# A nanobody against a Bacteroides DUF1573 protein, swap by swap

The target is a DUF1573 domain-containing protein from Bacteroides, or possibly one domain of it: MRYFITLMFIIILCGCDNSQMASSSSTPLKSNMNEEEPVFSFSNEVIDLGTIDKKKNEFVTTSFQFANMGTKPLVIKKVDVSCGCVKVDYAKSPIVKGQKSEIKVTLDVRKLNGYFHKKIYIISNVEDDTEELLIKGTIIENL

The starting binder is a 112-residue nanobody: EVQLVESGGGLVQAGGSLRLSCVASGINSNLDLVAWYRQPPGNERDWVATIVGDFPKYADSVKGRFTVSRDNAKNTLYLQMNSLEPEDTATYYCWDFDRDIWGQGTLVTVSS

The site is mostly loop: target Thr71, Lys72, Pro73, Val75, Ile76, Lys92, Ser93, Pro94, Val96 and Asn125, with Lys77 on a strand. Numbering runs sequentially along each chain and follows no antibody scheme. Every structure here, like every gain, loss or tie, is computed rather than measured.

At the start, the binder's framework Trp47 lies against target Lys92, Ser93 and Pro94. From CDR2, Val52, Phe55 and Lys57 gather around target Lys77. From CDR3, Trp95 and Phe97 cover target Pro73 and Pro94, while Asp98 pairs with target Lys72. Each trial modifies the best design so far, the incumbent, and its swaps are kept only if it improves on that design.

## CDR3 and the target's prolines

If you make D100L in the starting binder, predicted binding goes down sharply. Binder Asp100 has no steady contact with the target, yet with leucine there the complex cannot be placed with confidence. The contacts don't explain this loss.

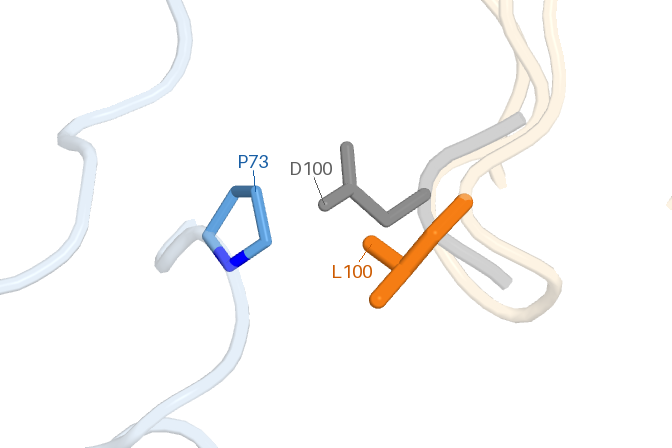
D100L near target Pro73, with the old side chain in gray, the new one in orange and the target in blue. Here and below, any dashes link polar atoms that lie close in one sampled model; only those that persist from model to model count as bonds in the text.

The L33N+V52S+W95M+D98Q variant's predicted affinity is far lower than the incumbent's. No reliable pose emerges, so we can only look at what the old side chains do. Binder Leu33 just grazes target Asn125, but Val52 rests on target Val75 and Lys77, Trp95 covers the prolines, and Asp98 forms a salt bridge with target Lys72. Giving up nonpolar surface and a charge together is plausibly costly, though no single swap can be blamed.

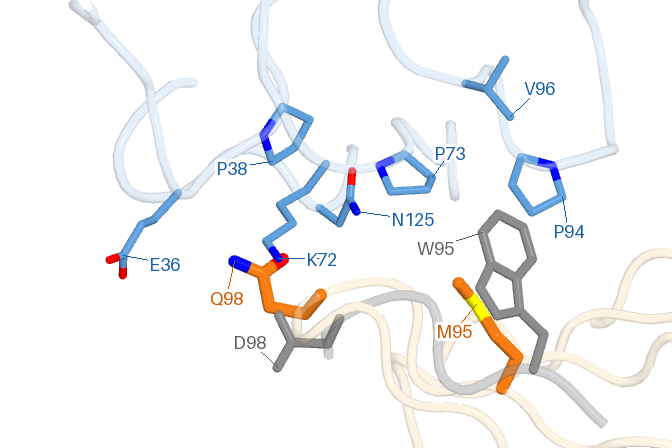
D98Q and W95M, with target residues including Lys72, Pro73, Pro94 and Val96.

The binder bearing D98I is expected to engage the target less tightly than the incumbent does. Binder Asp98 holds target Lys72 through a salt bridge and a backbone hydrogen bond, whereas the variant has no settled pose. Isoleucine cannot pair with the charge, and its β-branching may also sit poorly in this loop.

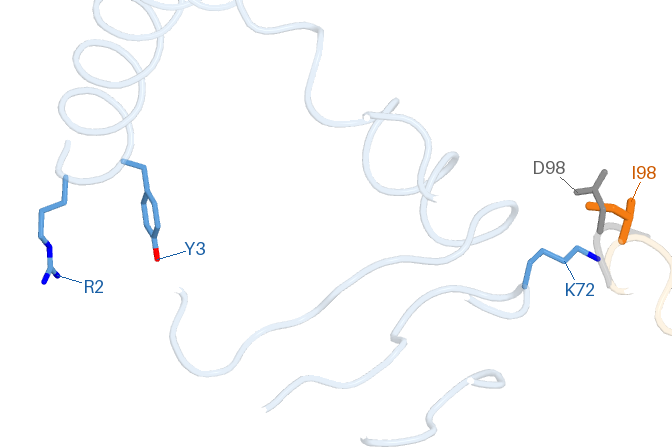
D98I, with target Arg2, Tyr3 and Lys72.

Looking at F97S, the computed binding verdict is unfavorable. Binder Phe97 spreads over target Pro73, Val75 and Pro94, and with serine the placement becomes uncertain. A small hydroxyl side chain is probably poor cover for so nonpolar a patch.

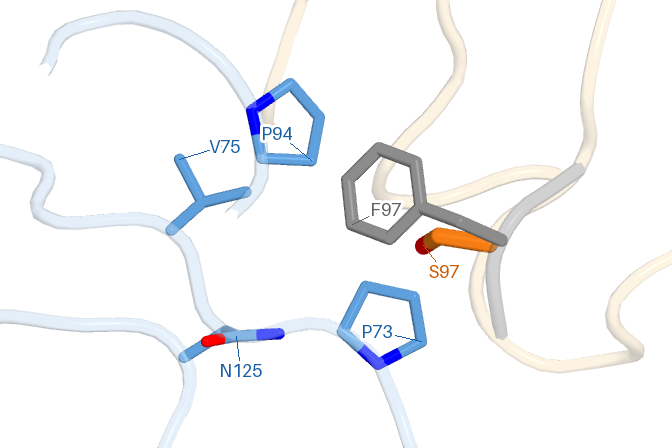
F97S laid onto the earlier design's pose, with target Pro73, Val75, Pro94 and Asn125.

Here's my read on F97L: probably a gain in affinity, as modelled. Binder Leu97 keeps the packing against target Pro73 and Pro94 and lets go of Val75, which binder Leu33 now picks up. Leucine may supply enough hydrocarbon for the prolines while letting its neighbors settle closer. This variant becomes the incumbent.

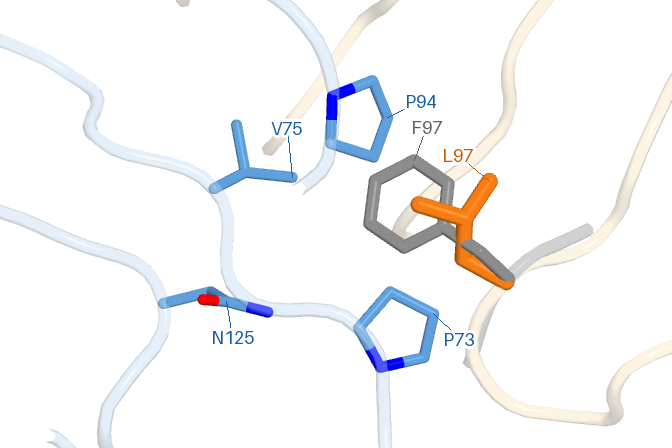
F97L, with target Pro73, Val75, Pro94 and Asn125.

## The loops around target Val75 and the flanking lysines

If you make V52L in this binder, predicted binding goes down. Binder Leu52 touches target Val75 and Lys77, as valine does, and also reaches Asn125. The contacts give no reason for the loss, and they show that touching more of the target need not help.

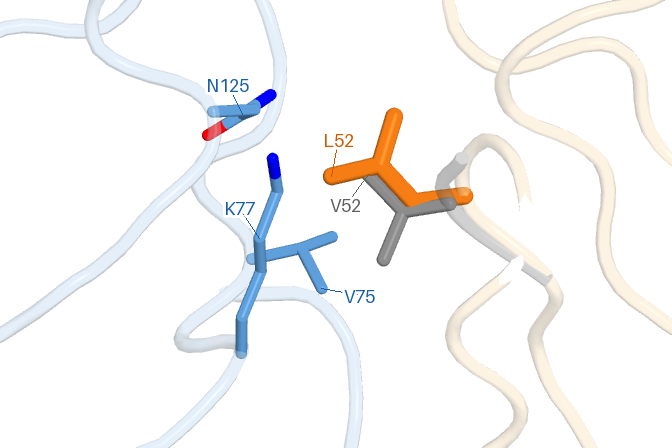
V52L, with target Val75, Lys77 and Asn125.

Seemingly, the F55Y+D98F variant's computed affinity is about the same as the incumbent's. Binder Tyr55 lies on target Lys77 and Lys78 just as phenylalanine does, and either ring suits the methylenes of a lysine. In this incumbent, binder Asp98 only brushes target Lys72, so there may be little to lose when Phe98 replaces it and makes a backbone hydrogen bond there. Neither swap is kept.

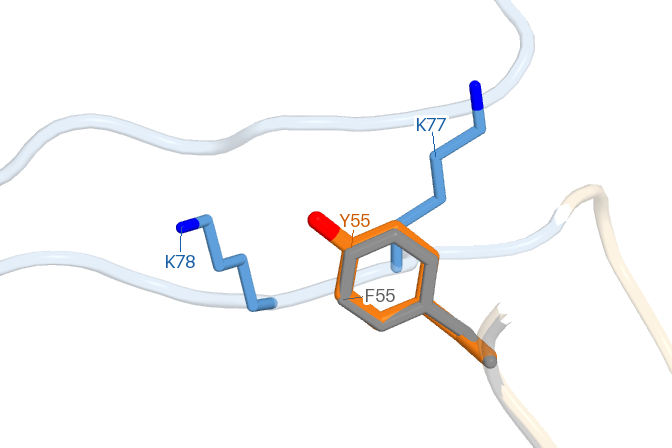
F55Y, with the old binder laid onto the new pose beside target Lys77 and Lys78.

The binder bearing N28G is predicted to engage the target about as tightly as the incumbent does. Neither asparagine nor glycine at this CDR1 position makes a lasting contact with the target, which fits the tie. The incumbent stands.

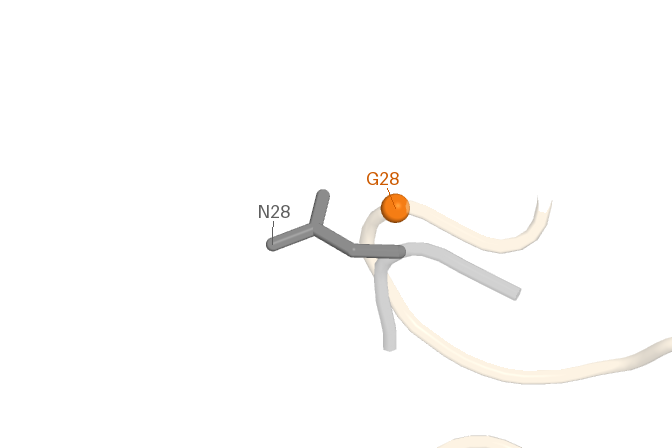
N28G, with no target residue close enough to draw.

For V52D+L97M, the computed binding verdict is strongly unfavorable. In the incumbent, binder Val52 sits on target Val75 and Lys77, and Leu97 on the prolines; the variant finds no convincing pose. Burying a carboxylate against a valine could be expensive even with a lysine nearby, and methionine is more flexible than leucine, but this trial cannot separate the two effects.

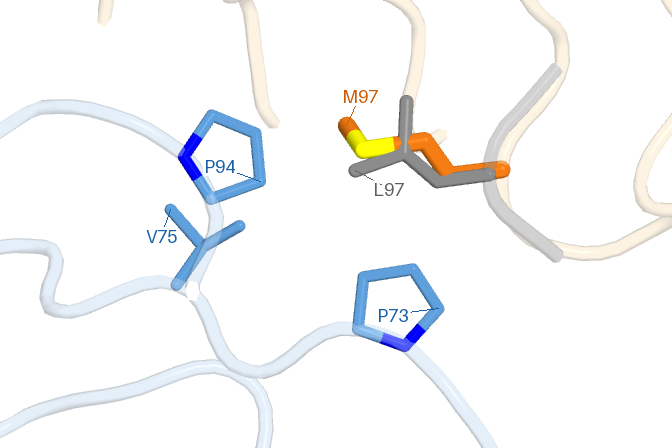
L97M, with target Pro73, Val75 and Pro94.

My read on L33E+D100L is a probable gain in predicted affinity. Binder residue 33, in CDR1, trades its packing on target Val75 for a salt bridge with Lys72, and it also hydrogen-bonds to and leans against Asn125. Binder Leu100 now reaches target Pro73, where aspartate has no steady contact. Both make chemical sense, with acid meeting amine and hydrocarbon meeting proline, and both are carried forward.

Recall that D100L alone is a large predicted loss in the starting binder. Its effect seems to depend on context, perhaps on Glu33, Leu97 or both, and neither new swap can take sole credit.

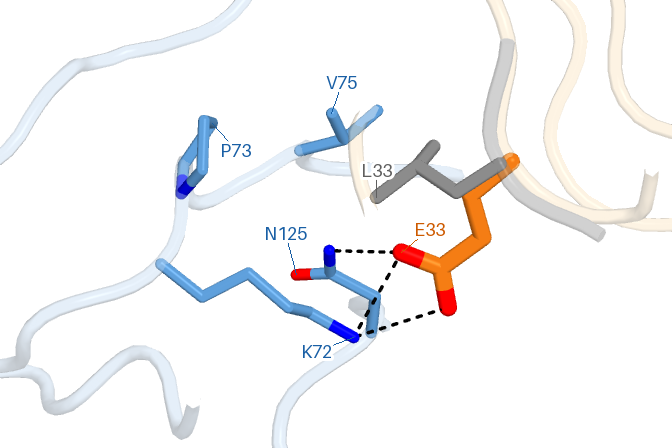
L33E, with target Lys72, Pro73, Val75 and Asn125.

## CDR2 and its neighbors

If you make T50I+F55I+Y58F+L97A, predicted binding falls steeply. In the incumbent, binder Thr50 touches target Val75, Phe55 rests on target Lys77, and Leu97 covers the prolines, while Tyr58 has no stable contact. The variant cannot be placed reliably. Alanine may be too short for the prolines, echoing serine at that position, but the other swaps could matter as much.

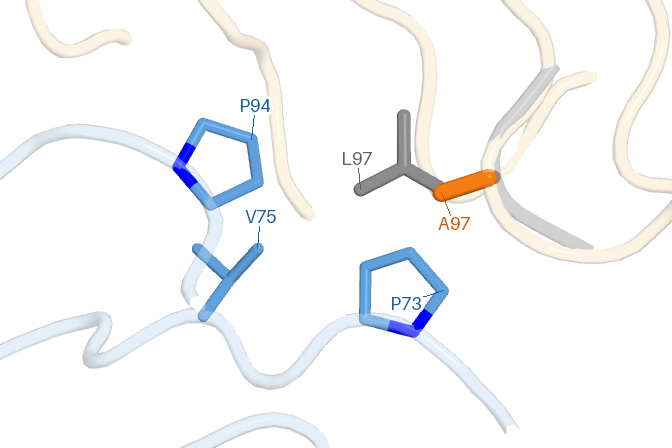
L97A laid onto the earlier design's pose, with target Pro73, Val75 and Pro94.

The K57N variant's modelled affinity is higher than the incumbent's. Binder Lys57 hydrogen-bonds to target Tyr90 and the backbone of Lys77, and lies against Lys77 and Lys92. Asn57 stays against target Lys92 and instead bonds to the backbones of Ile76 and Lys92. A short amide is well suited to exposed main chain, and removing a positive charge from between target lysines may help too. The swap is kept.

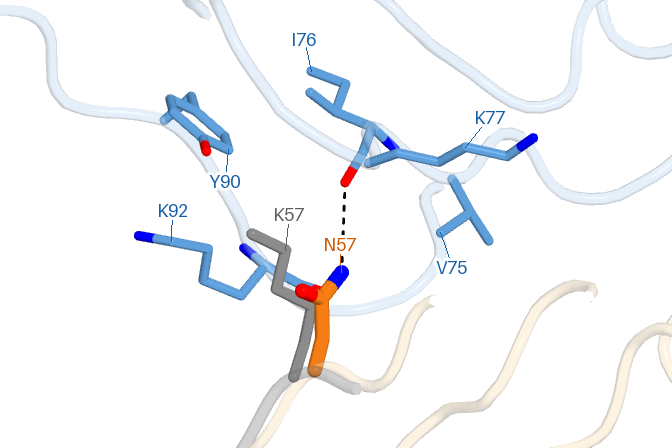
K57N, with target Val75, Ile76, Lys77, Tyr90 and Lys92.

The binder bearing T50G is expected to hold the target less tightly than the incumbent does. Glycine loses threonine's contact with target Val75, and the pose shifts. Binder Glu33 leaves target Asn125 and lies against Lys72 and Pro73, while binder Val52 leaves target Lys77 and picks up Pro73. I infer that Thr50 helps seat this face of the nanobody.

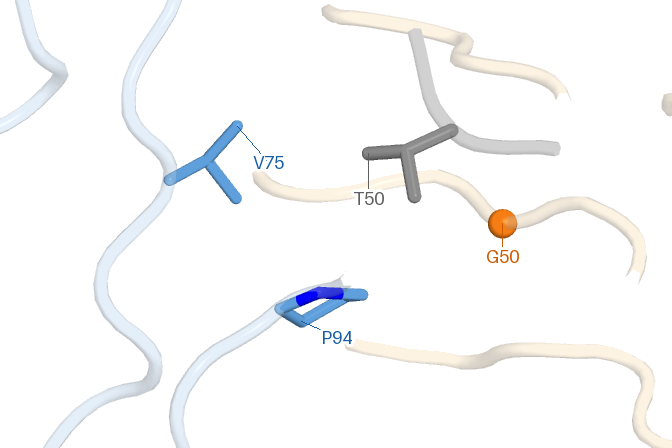
T50G, with target Val75 and Pro94.

Looking at N28G+L31V+V52L+P56I, the predicted binding verdict is favorable. Binder positions 28, 31 and 56 have no steady target contact before or after. Leu52 keeps target Val75 and exchanges Lys77 for Asn125. Meanwhile, binder Glu33 loses its hold on Asn125, and binder Asn57 loses its bond to the target's Ile76 backbone.

These contacts don't account for a gain, particularly as V52L alone is a loss and N28G alone a tie in an earlier incumbent. The swaps may reshape the loops, or leucine may fit better in its altered surroundings. All four go forward as a group.

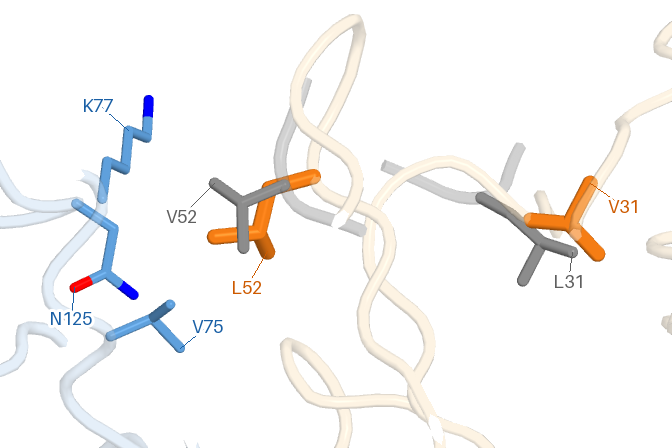
V52L and L31V, with target Val75, Lys77 and Asn125.

## The target surface from Lys72 across to Val96

Here's my read on D98Y: probably no real difference in computed affinity. Binder Asp98's salt bridge with target Lys72 gives way to a backbone hydrogen bond and packing against the same lysine. The exchange looks roughly even, in line with the earlier tie involving Phe98, so the charge seems dispensable here. The incumbent keeps its aspartate.

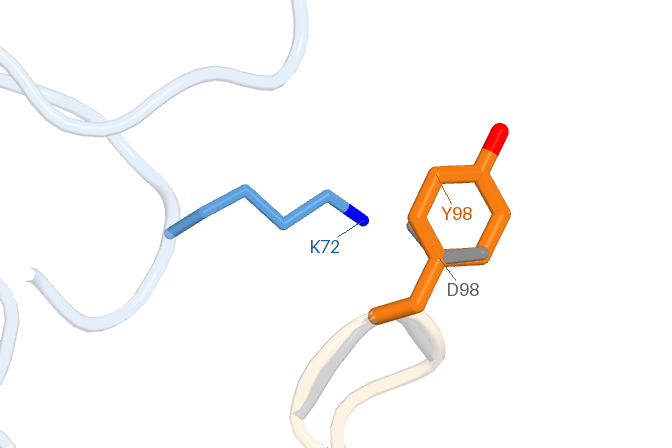
D98Y, with target Lys72.

If you make L52V+L97F, predicted binding goes down. Both swaps restore starting residues. Binder Val52 keeps target Val75 and returns from Asn125 to Lys77, while binder Phe97 keeps target Pro73 but takes Val75 in place of Pro94. Binder Glu33 regains its hydrogen bond to target Asn125, and binder Phe55 also reaches Val75. Uncovering Pro94 may be part of the cost, and the result agrees with the earlier preference for Leu97, but neither swap is isolated here.

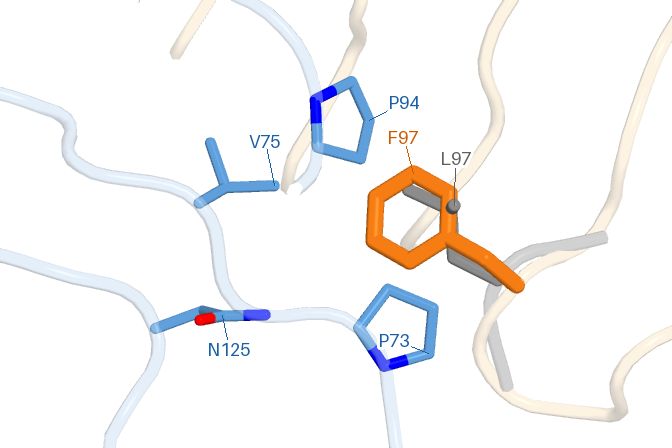
L97F, with target Pro73, Val75, Pro94 and Asn125.

Seemingly, the W95V variant's modelled affinity is lower than the incumbent's. Binder Trp95 spans target Pro73 and Val96, whereas valine makes no steady contact. Being hydrophobic is apparently not enough at this position without the reach of the indole.

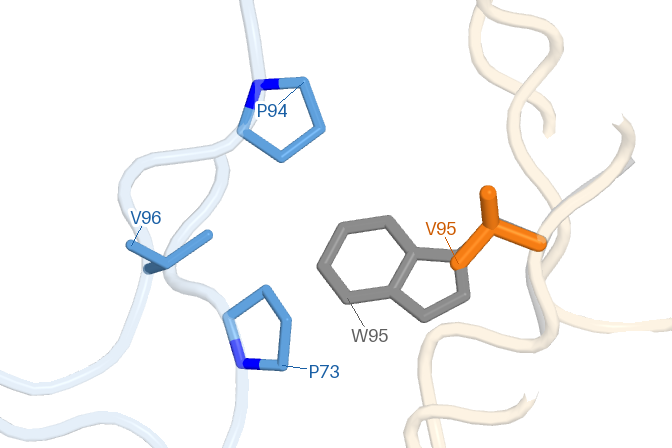
W95V, with target Pro73, Pro94 and Val96.

## The whole interface

The best design carries N28G+L31V+L33E+V52L+P56I+K57N+F97L+D100L. It is predicted to bind far better than the start, and its interface is modelled with confidence.

Its sequence is: EVQLVESGGGLVQAGGSLRLSCVASGIGSNVDEVAWYRQPPGNERDWVATILGDFINYADSVKGRFTVSRDNAKNTLYLQMNSLEPEDTATYYCWDLDRLIWGQGTLVTVSS

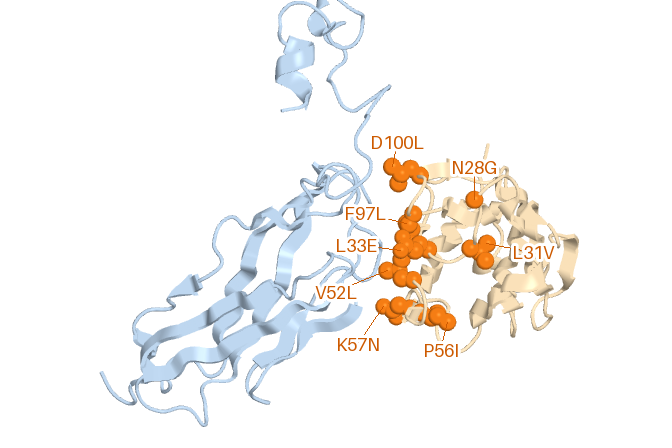
The whole final complex, with the target in pale blue, the binder in pale orange and the side chains that differ from the start as orange spheres.

The predictions favor a binder that covers the target's prolines and valines with nonpolar side chains of the right reach. Binder Trp95, Leu97 and Leu100 converge on target Pro73, with Trp95 extending to Val96 and Leu97 to Pro94. Position 95 seems to want a large side chain, and position 97 does better with leucine than with phenylalanine. Binder Trp47, never varied, covers target Lys92 through Pro94, and binder Leu52 meets target Val75 and Asn125. The leucines at 52 and 100 are favored only in combination with other swaps, each being a loss when tried alone.

Around that patch, the target's lysines appear to suit aromatic, acidic or neutral polar partners. Binder Phe55 lies on target Lys77, and binder Asp98 pairs with target Lys72, although an aromatic residue at 98 does about as well. Asparagine is preferred to lysine at binder position 57, and Glu33 arrives as part of a gain, though neither is among the final model's main contacts.

The predictions argue against shrinking binder Thr50 or Trp95, putting a small polar residue at 97, or placing isoleucine at 98. Polar residues at 52 are also suspect, although they are tried only alongside other swaps.